The starting design was a 120-residue nanobody (VHH) modelled against a DUF504 domain-containing protein from Bacteroidota.

Target: MNATATISATAIEKEDVPQLTFPKSDVLLSEMEQSERKRRIVRAMKLGNNGKYKVKIIFEDLESLKKVETTIWGVTEKNIILKKGTLIPIHRIHEIKFF

Starting nanobody: QVQLVESGGGLVQAGGSLRLSCAASGSTFRIRRYGWYRQAPGKQRELVAAINTDDNTRYGDFVKGRFTISRGNAKNTVYLQMNSLSVEDTAVYYCAALSRLPSGEWVLYWGQGTQVTVSS

Predicted complex (target, then binder):
């Protein structure tokens, strides 16, 4: 038996993202990690705009790790903009996975 | 698999100090980030401190320099030194570890928590 609780990322639909609460802290602790995340976001946005390319976004809300598979339509200073205008704060994103 | 066991909680008077420990065992070489979180009755869980494998740290705004997170590199143990404690610091404190598995899957492990109670 394991006393430690284990939580894998929960798959959700982009339509469910607006219901989530996001803490202020960045999930990535270093500027190097944060810069790499930003580069991957920009790449994902370009692929989404040019070819509707979906990516898998691994992120962390107040409760747990989440994942959503969708296109990135835009990037603001603080958020990514998903298909249909849904927002995820950049500082809560662990990884953008390409297929 | 990773197991986390917290220790060091207890009752302390306001202005006092406690040191929390979190012992990690199992596949600890895959851990990318340790964190301490806390949850008081009726409140949402909040980040206290986090540390990664390069010893970058981050603290919740309420910490204000009073707490220090550190890592025992050889022992897979994470510590939280808490100084100048006040009644508002009363909560269950949880250790958490974030791993990226060989499959590319992200997993967050949580300990059972340790109670910290600060009396006035």
């Amino acid at each position: 038996m394991n006393a430690t609780a284990t939580i894998s990322a929960t798959a959700i639909e982009k339509e469910d993202v607006p219901q989530l609460t996001f803490p202020k802290s960045d999930v990535l602790l270093s500027e190097m990690e944060q810069s790499e995340r930003k580069r991957r976001i920009v790449r994902a946005m370009k692929l989404g705009n040019n070819g509707k390319y979906k990516v898998k976004i691994i992120f962390e809300d107040l409760e747990s790790l989440k994942k959503v598979e969708t296109t990135i339509w835009g990037v603001t200073e603080k958020n990514i903009i998903l298909k249909k205008g849904t927002l995820i704060p950049i500082h809560r994103i662990h990884e953008i996975k390409f297929f | 698999q990773v197991q986390l066991v917290e220790s060091g909680g207890g009752l302390v008077q306001a202005g006092g100090s406690l040191r929390l420990s979190c012992a990690a065992s199992g596949s600890t070489f895959r851990i990318r980030r340790y964190g301490w979180y806390r949850q008081a009755p009726g409140k949402q869980r909040e980040l206290v401190a986090a540390i990664n494998t390069d010893d970058n740290t981050r603290y919740g705004d309420f910490v204000k320099g009073r707490f220090t997170i550190s890592r025992g590199n050889a022992k897979n143990t994470v510590y939280l030194q808490m100084n100048s404690l006040s009644v508002e610091d009363t909560a269950v404190y949880y250790c958490a570890a974030l791993s990226r598995l060989p499959s590319g899957e992200w997993v967050l492990y949580w300990g059972q928590g340790t109670q910290v109670t600060v009396s006035s």

Numbering is sequential along each chain rather than following an antibody scheme. All structures and binding effects were computed, not measured.

The binder lay along the target's N-terminal strand, with L108 in CDR3 and framework W110 pairing backbone to backbone with target I7 and A5. Binder W106 rested against target I58, H94 and E95, while CDR2 gathered around target L29. Salt bridges joined binder R33 to target E60 and binder R100 to target E95.

## Round 1

The predicted binding change for R33K+E105A+Y109L was a large decrease. Binder R33 had bonded to target E60 and the V27 backbone, E105 had hydrogen-bonded to target S8, and Y109 had covered target T4 and T6. The variant could not be placed reliably, leaving the damaging mutation unidentified.

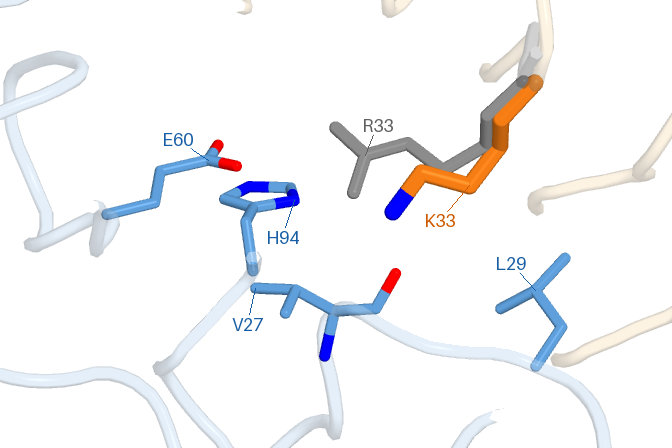
R33K overlaid on the earlier pose near target V27, L29, E60 and H94, with the old side chain gray, the new one orange and target residues blue. Here and below, any dashes link polar atoms that lie close in one sampled model; the description keeps to bonds found in a majority of the models.

## Round 2

I51L+L98K stood far below the baseline in predicted binding. Binder I51 had only grazed target L29, whereas L98 had packed against target L65 and H94. Burying a lysine's charge there may have been costly, but no dependable pose emerged to show it.

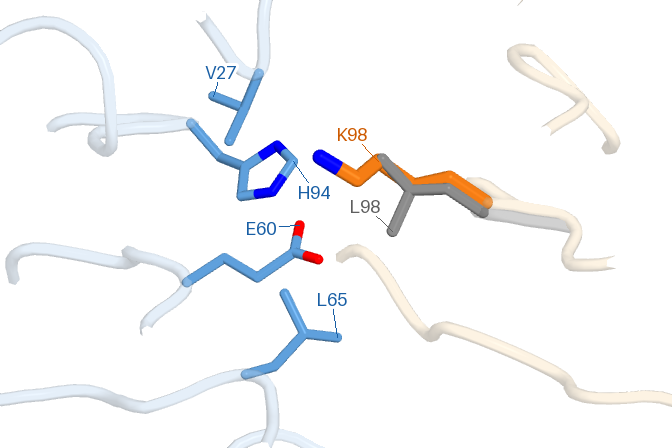
L98K overlaid on the earlier pose, with target V27, E60, L65 and H94.

## Round 3

For R33H+N56S+V107I, the computed call was far worse, and the binding geometry was uncertain. Histidine, shorter and mostly neutral, probably could not replace R33's salt bridge. However, N56 had touched target L29 and S30, and V107 had skimmed the target's strand, so either could have contributed.

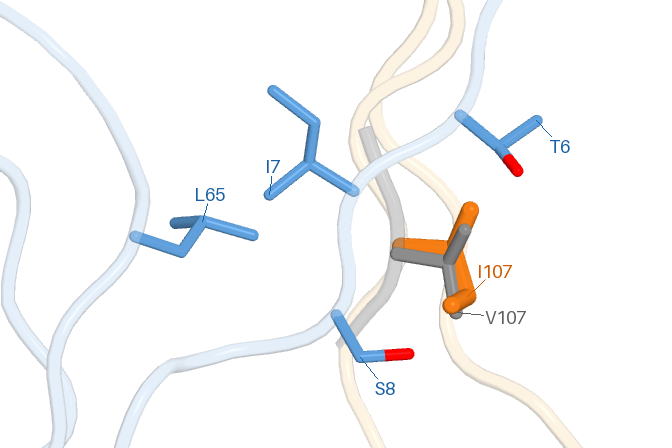
V107I beside target T6, I7, S8 and L65.

## Round 4

With R33H+N52M in place, the binder was predicted to fall far short of the baseline. The mutations replaced the arginine bonded to target V27 and E60 and lengthened a side chain already against target L29. Without a trustworthy pose, lost bonds and crowding both remained possible explanations.

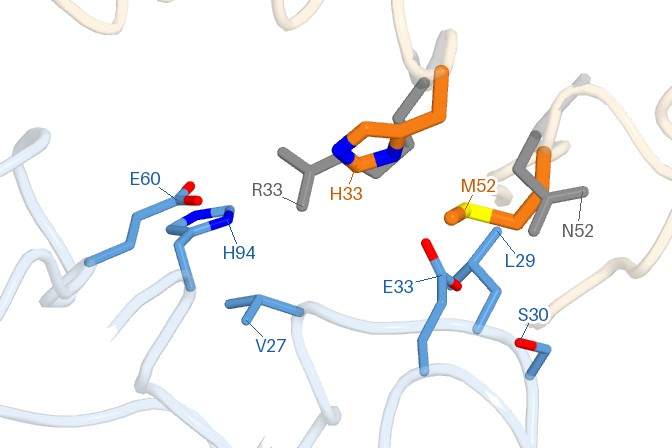
N52M and R33H overlaid on the earlier pose, with target V27, L29, S30, E33, E60 and H94.

## Round 5

N56W+R58T was predicted to make a much looser binder. Both original CDR2 residues had leaned on target L29. Bulky tryptophan and short, branched threonine may have fitted that loop poorly, though the model settled on no clear arrangement.

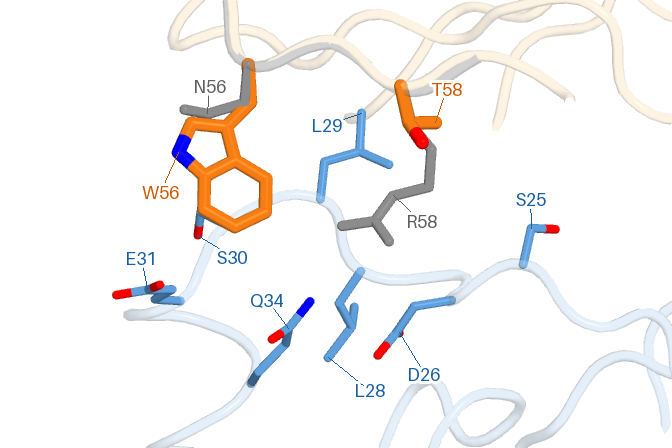
R58T and N56W overlaid on the earlier pose, with target S25, D26, L28, L29, S30, E31 and Q34.

## Round 6

L98F+E105P+L108Y brought a large decrease in predicted binding and no reliable pose. Both binder leucines had touched target L65, where two aromatic rings might have crowded each other. Proline also removed the side chain that bonded to target S8 and could have distorted CDR3.

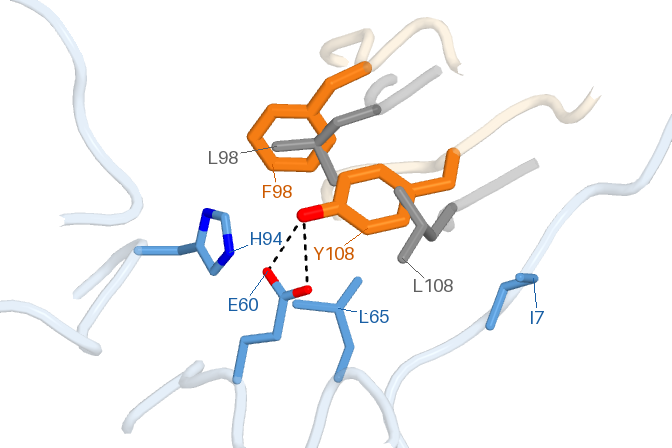
L108Y and L98F beside target I7, E60, L65 and H94.

## Round 7

R33Q+L98D underperformed the baseline by a wide predicted margin, with its placement unresolved. Aspartate would have put a negative charge against hydrophobic target L65, just as target E60 lost its arginine partner. That mismatch was plausible, but the two mutations were not separated here.

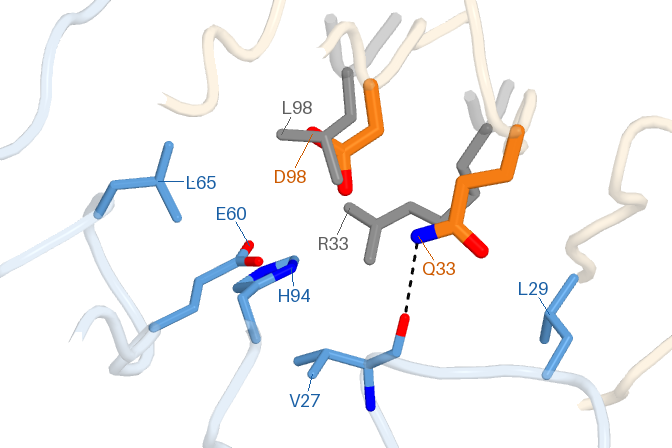
R33Q and L98D beside target V27, L29, E60, L65 and H94.

## Round 8

For R33Y+N52G+L108F, the computed call was about even, and the baseline stayed. Binder Y33 gave up the bonds to target V27 and E60 and packed against L29, which binder G52 now scarcely reached. Binder F108 kept the contacts with target I7 and L65 and added E60, while binder V107 settled onto target T6 and S8. The added packing may have offset the losses.

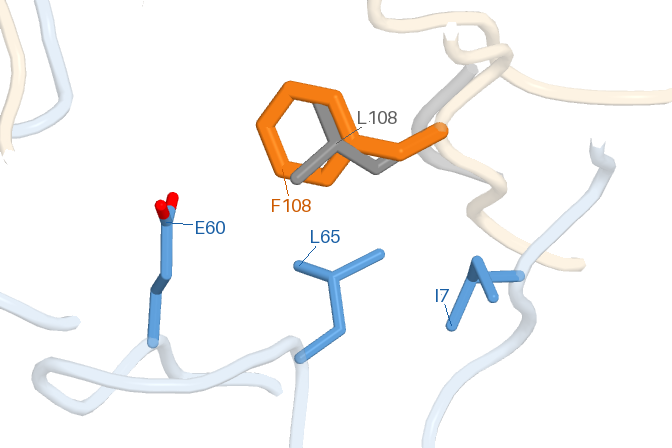
L108F beside target I7, E60 and L65.

## Round 9

With I51N+E105R+W106Y in place, predicted binding dropped far below the baseline. The mutations made a hydrophobic CDR2 position polar, reversed the charge beside target S8, and shrank the ring against target I58, H94 and E95. No credible pose showed which mattered.

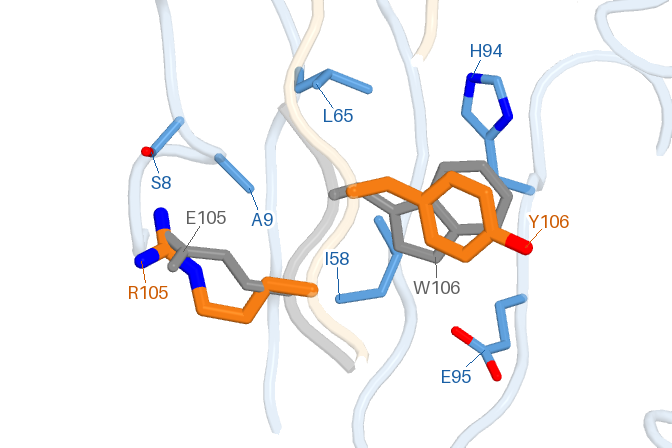
W106Y and E105R overlaid on the earlier pose, with target S8, A9, I58, L65, H94 and E95.

## Round 10

R58Y+G104D+V107Y was expected to bind about as tightly as the baseline and was not kept. Binder Y58 touched target S25 instead of L29, D104 traded a backbone hydrogen bond to target K97 for packing, and Y107 covered target T6 and S8. Binder R100 no longer sat near the like charge of target K97. Gains and losses apparently cancelled.

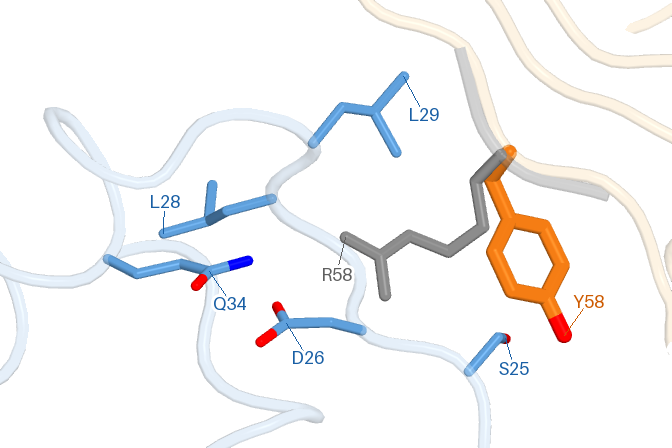
R58Y beside target S25, D26, L28, L29 and Q34.

## Round 11

The predicted binding change for R33Q+L108F was a large increase, and this became the baseline. Binder Q33 lost the salt bridge, but its amide preserved the hydrogen bond to the target's V27 backbone, and it packed against L29. Binder F108 reached target E60 while holding I7 and L65. New hydrogen bonds linked binder Q3 to target T4 and the backbone of binder W106 to target A9, although binder Q112 lost its packing on target A3.

Longer strand pairing may explain the gain. Each mutation had appeared earlier without improvement, suggesting that the accompanying changes mattered.

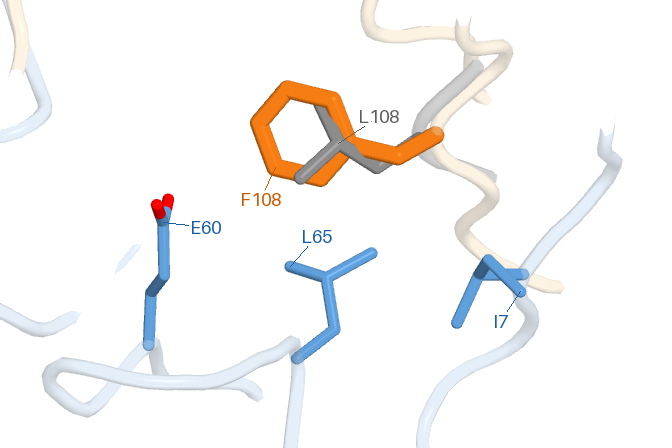
L108F with target I7, E60 and L65.

## Round 12

G104D+E105S+Y109L stood below the new baseline in predicted binding. Binder D104 retained the backbone bond to target K97, but S105 lost the hydrogen bond to target S8, and L109 kept target T6 while losing T4. The smaller side chains probably gripped the strand less fully.

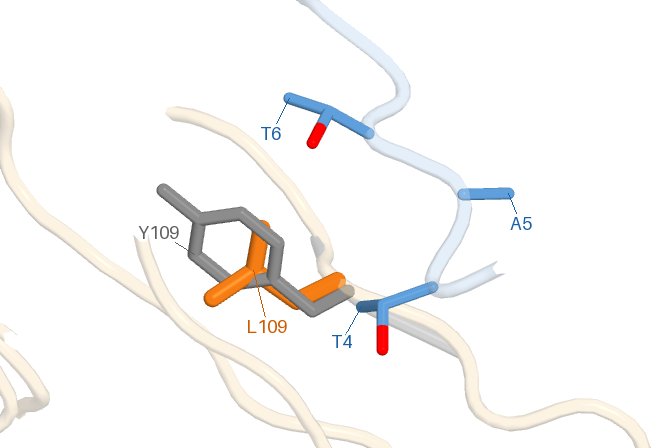
Y109L beside target T4, A5 and T6.

## Round 13

For W106Y+Y109W, the computed call was far worse. Binder Y106 preserved the contacts with target I58, H94 and E95 but lost the backbone pairing with A9. Target T4 lost contact with binder position 109 and its bond to binder Q3, and binder L98 left target L65. Even these aromatic swaps seemed to loosen both ends of the strand.

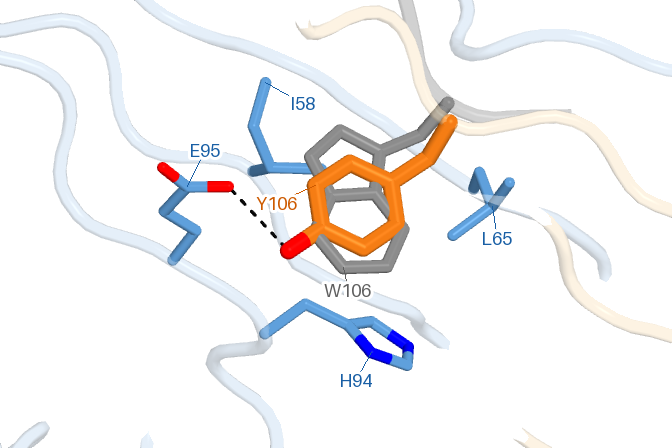
W106Y beside target I58, L65, H94 and E95.

## Round 14

With N52Q+R100K in place, the binder was predicted to trail the baseline badly and could not be positioned with confidence. Binder N52 had touched target L29, and R100 had formed a salt bridge with target E95. Both swaps conserved the general chemistry, so side-chain length or hydrogen-bond geometry may have mattered.

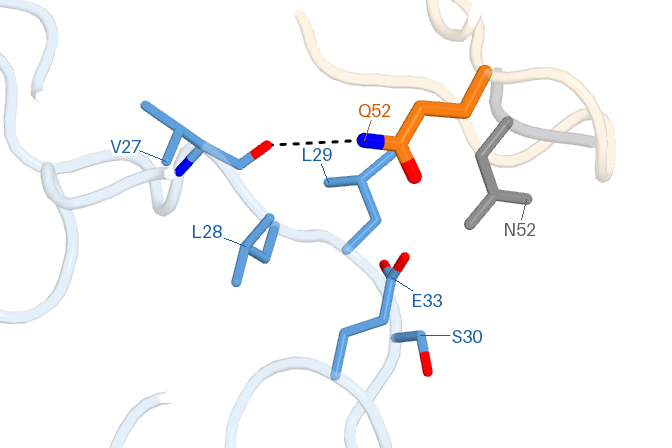
N52Q beside target V27, L28, L29, S30 and E33.

## Round 15

D54G+L98V+F108R was predicted to make a tighter binder and became the baseline. Binder R108 kept the contacts with target I7 and L65 and formed a salt bridge with E60, restoring the charged partner removed by R33Q. Binder V98 still packed against target L65, and position 54 made no lasting contact before or after. The salt bridge was the likeliest contributor, though it was not tested alone.

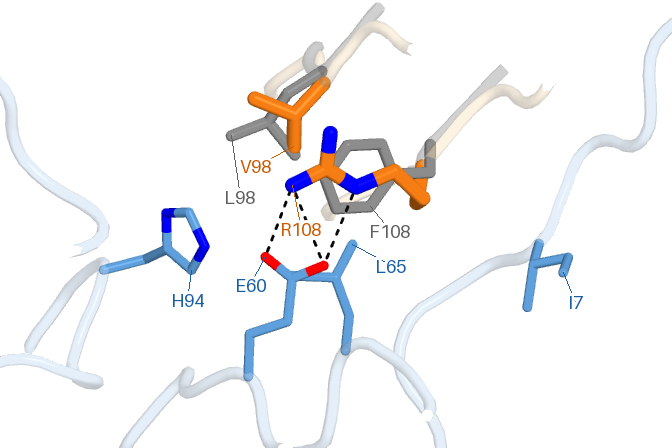
F108R and L98V beside target I7, E60, L65 and H94.

## Round 16

R58K+R108L decreased predicted binding and was dropped. Binder K58 still touched target L29 but lacked arginine's hydrogen bonds to the D26 and L28 backbones. Binder L108 retained strand pairing but lost the salt bridge to target E60. Binder Q33 also lost its bond to target V27, and a bond gained between binder Q112 and target A3 apparently did not compensate.

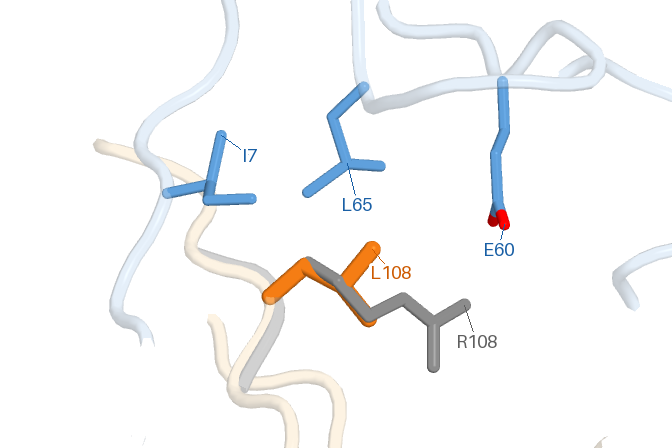
R108L beside target I7, E60 and L65.

## The resulting design

The best design came from round 15 and carried R33Q+D54G+L98V+L108R. It was predicted to bind far better than the start, with a confidently modelled interface.

Final nanobody: QVQLVESGGGLVQAGGSLRLSCAASGSTFRIRQYGWYRQAPGKQRELVAAINTGDNTRYGDFVKGRFTISRGNAKNTVYLQMNSLSVEDTAVYYCAAVSRLPSGEWVRYWGQGTQVTVSS

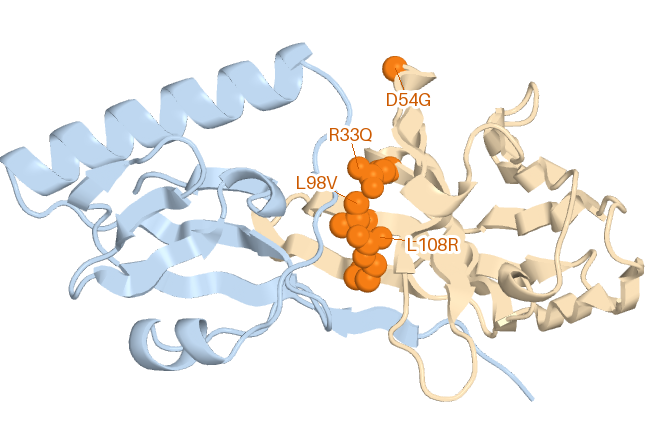
The final complex, with the target pale blue, the binder pale orange and side chains that differ from the start as orange spheres.

The predictions favored a binder that follows the target's N-terminal strand, pairing the backbones of positions 106, 108 and 110 with target A9, I7 and A5. Binder E105 and Y109 supported that pairing at target S8, T4 and T6, while W106 and R100 engaged target E95. At binder 108, arginine offered both packing against target L65 and a charge for E60. Around target L29, the favored binder residues were glutamine at 33, asparagines at 52 and 56, and arginine at 58, with Q33 and R58 bonding to the target's backbone. Binder position 98 suited a modest aliphatic residue, leucine or valine.

The predictions disfavored variants with a charge at binder 98, tyrosine at 106, replacements at 105 or 109, or lysine in place of an interface arginine. Because mutations always came in groups, these preferences for single positions remain inferences.